Designing a minibinder against a Piroplasmida elongation factor

The target is an elongation factor from Piroplasmida, or possibly one domain of it: MFGRGHTLILRRLFASVSASSLKQGTIFLHQGKYCEVVSSRQMKQGRGSSSIQVEYLDLSNRKMFTQNYAVGSKVEKVDLEKKSGLVQYVDEESKNLVVSDHNFEDKVVDLELVGPGYELLTSGDEIQLFYHEESVVKVGLPNHILSKIKY

The starting binder is: QEYEEFKEEQRRLFRRFEEIRRRRGGEEETEEIERELERIYEKYGGPHREAYFSLFRRFIEEARQ

Predicted complex (target, then binder):
């Protein structure tokens, strides 16, 4: 039981969900890391045996992984708070994105967290900053950039 | 620079707007914020700054609910 993280712990307790409910875009905790579901699929293995195969992105380093869960397994879903932000500039030397947040205050975000497409950001682009406990966990890029960076 | 002046003026106006919202100020006070925002837009307007004004206007409209 975490003493300092009681608010987060309470939300974790109420956010325990079945692995079968993990859908694309769901954020969950795995080994203490924020992860985003990329795809999920129920696998049949004869005689009614099944598992749930989840492909996910580790948001801290943007690496892809696959995890299998038994049907009925529980995972800790995290709900993020989405807030608007406006790009000021990309600082390639420091590897940071500088934005104006929802209070028009400066916010610095690591480019690794922003991920592919950061090179297409220009001043005035609206992005979405996804928060958990006052920290930016994920950045949502605008549609005109997302359409250009699809596989 | 001119960009830094714009940011400071907009921040100052937004803090004033937030205080009005917090104290449940009336429509007259909100209209004054909107007039000030238009003045800042006329002074510093341009394609690269229009997004900031649009976002601020959106916040004003949300407060009018």

Every structure and outcome described here comes from computation, and none from measurement.

Should the binder replacement F14→R be considered a downgrade from the starting design?

Result: Yes, a large predicted downgrade, so the starting design remains the incumbent, the best so far. F14, in helix 1, rests against target N103 and F104, whereas the arginine design has no reliable placement on the target. Trading a nonpolar ring for a flexible, charged chain may cost too much packing in this setting.

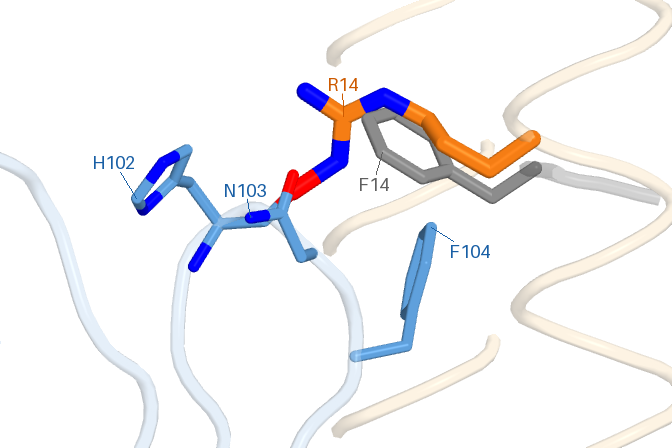
F14→R beside target H102, N103 and F104, with the old side chain gray, the new one orange and target residues blue. In every panel, a dashed line is a polar contact in that particular model; the discussion ignores those that don't recur across predictions.

Assuming the R58→N design were built, would it beat the incumbent at binding the target?

Result: Probably not; it is predicted to fall far short. R58, in helix 3, forms a salt bridge with target E126. Asparagine is shorter and uncharged, so losing that bridge plausibly explains why no clear binding arrangement emerges.

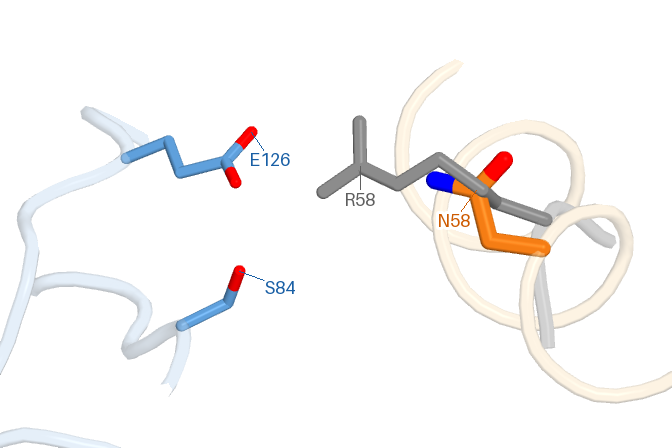
R58→N, laid onto the earlier design's pose, with target S84 and E126.

Does binding survive L55→I intact?

Result: No, predicted binding weakens. L55, in helix 3, nestles against target S84, L86 and F104, while the new design's position is uncertain. Isoleucine is just as nonpolar but branches nearer the backbone, which may suit both this patch and the helix less well.

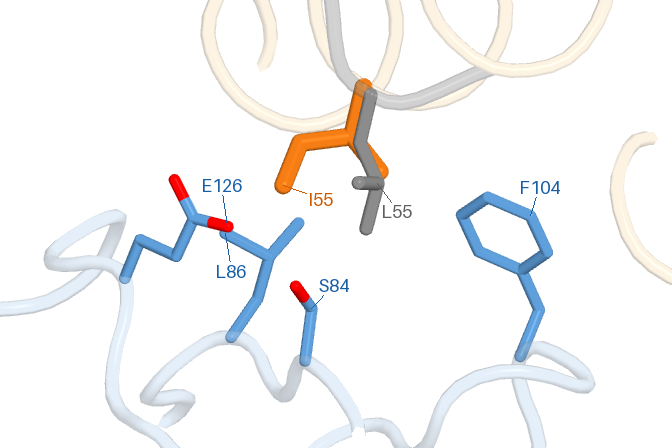
L55→I with target S84, L86, F104 and E126.

Does F14→A + Y52→Q + L55→E weaken or strengthen the binder's association with the target?

Result: It weakens the modelled association. All three original residues touch target F104, and Y52, in helix 3, also meets target L86 and hydrogen-bonds to the backbone of target V87. Removing rings and bringing a charge to this nonpolar patch could explain the lack of a convincing complex, though no single replacement can be blamed.

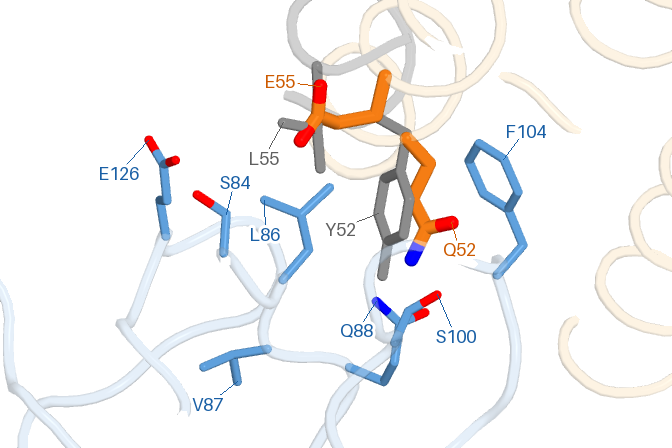
Y52→Q and L55→E with target residues including L86, V87 and F104.

Is Y52→F + R58→N + F59→A deleterious to binding of the target?

Result: Yes, it is predicted to be deleterious. Helix 3 gives up the hydroxyl suited to bonding with the target's V87 backbone, the charge paired with target E126, and the F59 ring that lies against target F104. The new contacts cannot be assigned reliably. R58→N already hurts alone, but the effects of its companions are not isolated.

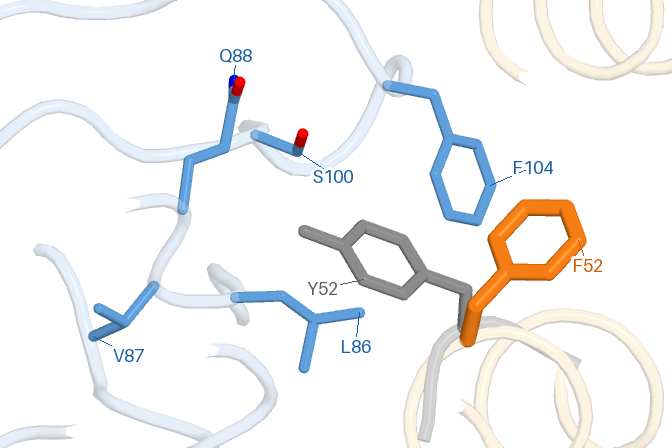
Y52→F, laid onto the earlier design's pose, with target residues including L86, V87 and F104.

Should the F14→S design count as a downgrade from the incumbent?

Result: Yes, a steep downgrade in the prediction, with no settled position on the target. Small, polar serine probably cannot cover the surface of target N103 and F104 that phenylalanine covers.

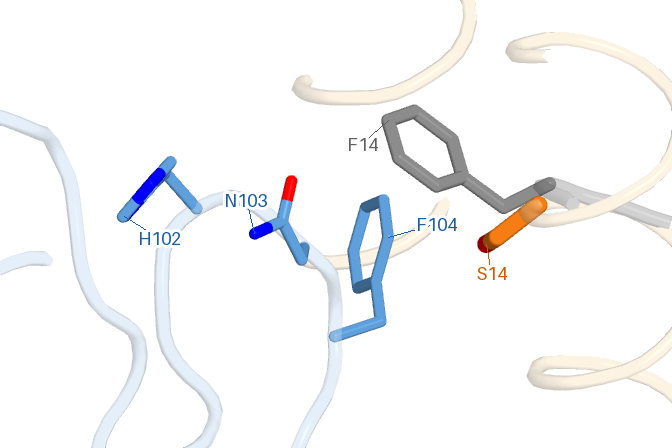
F14→S, laid onto the earlier design's pose, with target H102, N103 and F104.

If the F59→H design were built, would it bind the target better than the incumbent?

Result: Most likely, yes, according to the prediction, and it becomes the incumbent. Where F59 leans on target F104, H59 lies against target H102 and hydrogen-bonds to its backbone and side chain. Histidine keeps a flat ring while adding polar nitrogens. The new bonds seem to outweigh the loss of both the old ring contact and the contact between binder A51 and target G124.

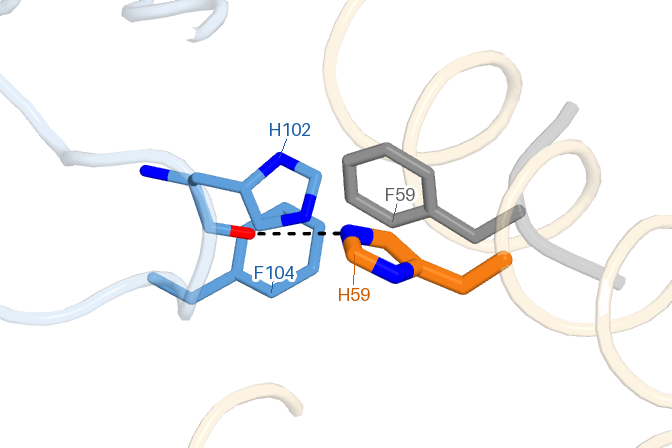
F59→H with target H102 and F104.

Does binding come through R58→E intact?

Result: No, it is expected to weaken sharply, and the binder finds no dependable placement. The salt bridge to target E126 would give way to neighboring negative charges. Together with the asparagine result, this suggests that position 58 needs a positive side chain with enough reach.

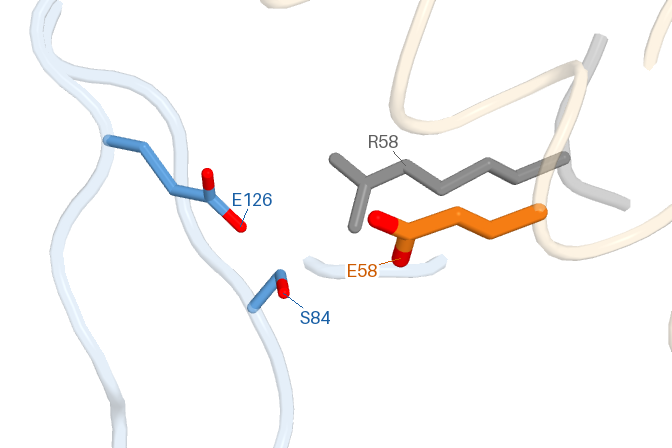
R58→E with target S84 and E126.

With H59 now in place, does F14→R weaken or strengthen the association?

Result: It greatly weakens the computed association. The phenyl ring against target N103 and F104 is removed, and again no trustworthy complex emerges. H59 alone is evidently not enough to accommodate arginine here.

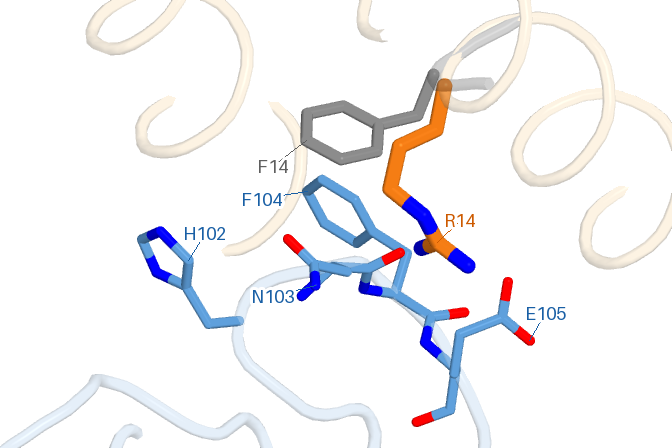
F14→R, laid onto the earlier design's pose, with target H102, N103, F104 and E105.

Is H48→S + F56→R + H59→S deleterious to binding?

Result: Yes, the prediction is strongly unfavorable and leaves the binding arrangement unresolved. In the incumbent's helix 3, H48 only grazes target S123 and G124, whereas F56 presses on target F104 and H59 bonds to target H102. The replacements at 56 and 59 are therefore the likelier causes, although this design cannot separate them.

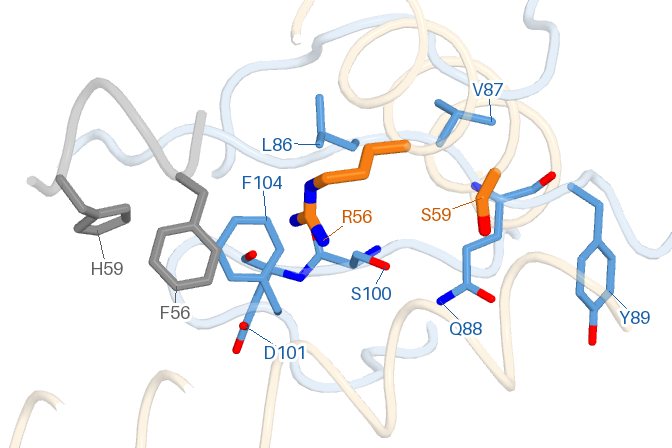
F56→R and H59→S, laid onto the earlier design's pose, with target residues including L86, S100, D101 and F104.

Should K7→H + F14→Y + R15→H be considered a downgrade from the incumbent?

Result: Yes, a predicted downgrade, with no well-defined complex. In helix 1, K7 hydrogen-bonds to target Q88 and forms a salt bridge with target D106, while R15 pairs with target E105. Histidine, shorter and mostly neutral, would probably sustain neither bridge. Tyrosine also adds a hydroxyl to the ring beside target N103 and F104, with an individual effect that remains unknown.

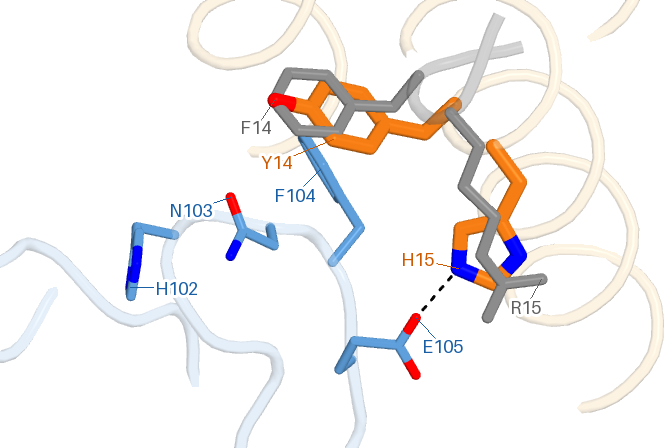
F14→Y and R15→H with target H102, N103, F104 and E105.

Assuming the F56→A design were built, would it outdo the incumbent?

Result: Probably not; its predicted binding falls far short. Alanine leaves only a methyl group where a ring meets target F104, and the binder can no longer be placed with confidence. This lone replacement suggests that the bulk of F56 is an important support for the interface.

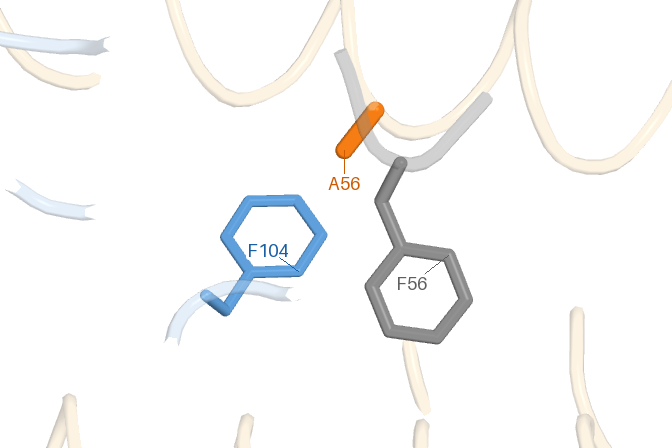
F56→A, laid onto the earlier design's pose, with target F104.

Does binding survive Y52→L intact?

Result: No, modelled binding weakens greatly. The incumbent's Y52 lies against target L86 and F104, while the leucine design has no clear seat on the target. Nonpolar character alone seems insufficient, perhaps because leucine lacks the reach and flat face of tyrosine.

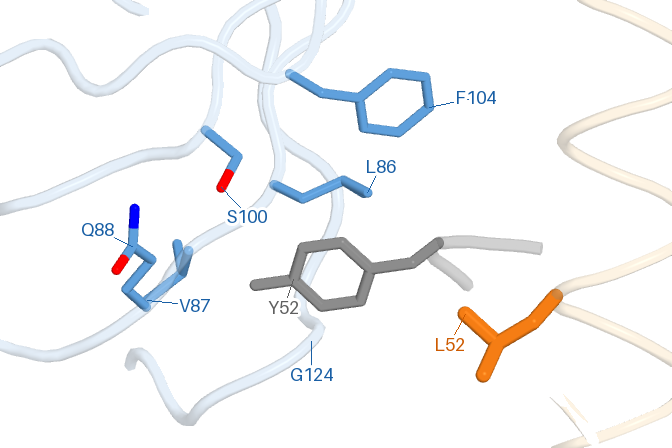
Y52→L, laid onto the earlier design's pose, with target residues including L86, S100 and F104.

Does F14→M weaken or strengthen the binder's hold on the target?

Result: It weakens the predicted hold by a wide margin and leaves the contacts uncertain. Methionine is fairly large and nonpolar, but in this setting its flexible chain may not reproduce the fit of phenylalanine against target N103 and F104.

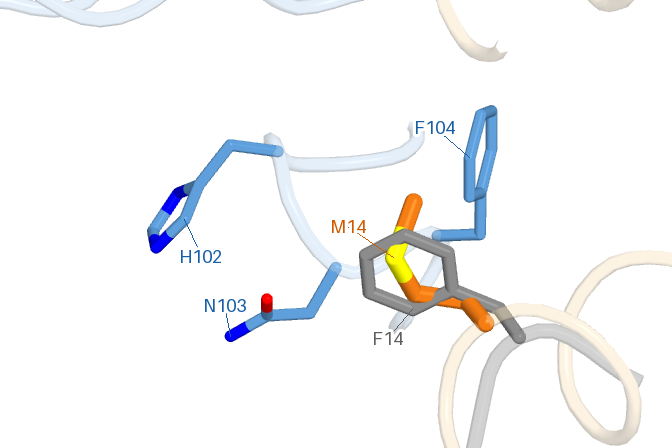
F14→M with target H102, N103 and F104.

Is Y3→F deleterious to binding of the target?

Result: No; it is predicted to be highly advantageous, and F3 joins H59 in the new incumbent. Y3, in helix 1, hydrogen-bonds to target Q88 in the starting design but only brushes it once H59 is present. F3 settles against Q88. Dropping a hydroxyl that no longer has a steady partner there may let the ring sit better, though this modest contact change does not fully explain so large a gain.

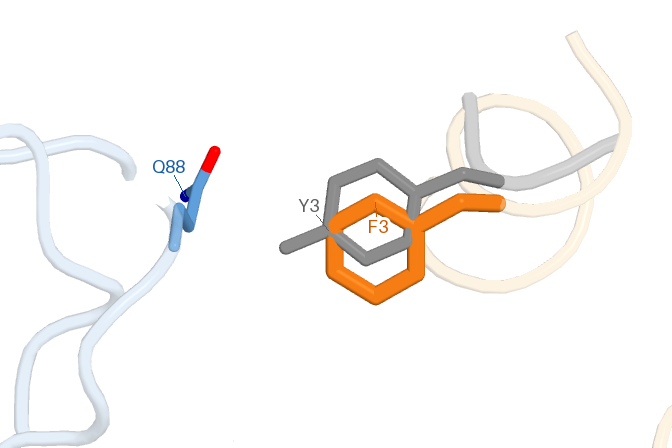
Y3→F with target Q88.

Should Q10→M + F14→R + H48→E be considered a downgrade from the incumbent?

Result: No, it is a predicted upgrade, and all three replacements are kept. M10, in helix 1, retains glutamine's contact with target F104 using a less polar side chain. R14 lies against target N103 and F104, as F14 does, and adds a hydrogen bond to the backbone of target H102. E48 makes no lasting target contact, where H48 skims target S123 and G124. Elsewhere, binder R11 gains packing against target F104, and binder E4 comes near the like-charged target D106.

Since F14→R fares badly alone in both earlier settings, its effect appears to depend on the surrounding sequence. M10, one helical turn away, might supply nonpolar packing that makes arginine acceptable, but F3 or E48 could also matter, and no design isolates the cause.

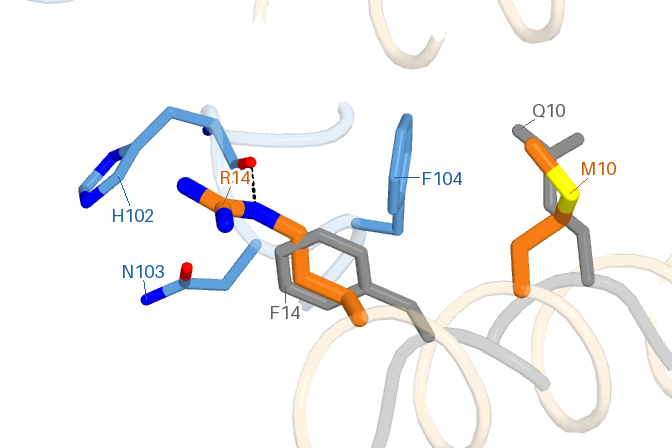
F14→R and Q10→M with target H102, N103 and F104.

The best design overall carries Y3→F + Q10→M + F14→R + H48→E + F59→H. Its interface is confidently modelled, and it is predicted to bind far better than the starting design.

Its sequence is: QEFEEFKEEMRRLRRRFEEIRRRRGGEEETEEIERELERIYEKYGGPEREAYFSLFRRHIEEARQ

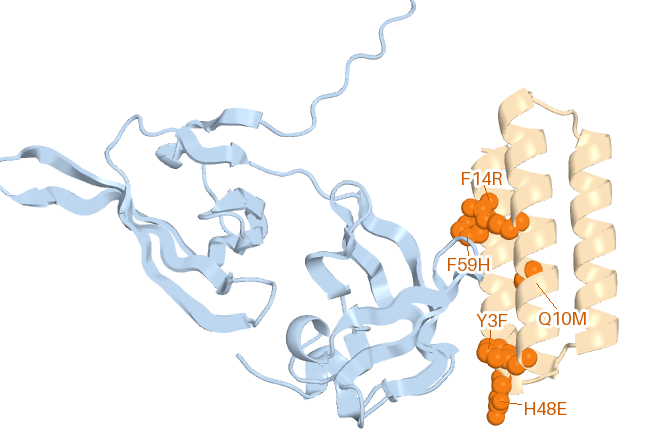
The whole final complex, with the target pale blue, the binder pale orange and the side chains that differ from the start as orange spheres.

The predictions favor a binder that surrounds target F104 and covers nearby L86 with well-fitted, largely nonpolar side chains. On helix 3, that means tyrosine at 52, which also hydrogen-bonds to target S100 in the final complex, leucine at 55 and phenylalanine at 56. On helix 1, phenylalanine at 14 beats every lone replacement tried, while arginine is favored there only in the design that also has F3, M10 and E48.

Around this core, the predictions favor phenylalanine at 3 against target Q88, histidine at 59 bonding to target H102, and a long, positive side chain at 58 facing target E126. Binder K7, R11 and R15 complement the acidic target residues E105 and D106, although none is tested alone. The changes to avoid, on this computed evidence, are shrinking the core rings, neutralizing or reversing the charge at 58, and treating nonpolar side chains as interchangeable, since even L55→I, Y52→L and F14→M reduce predicted binding.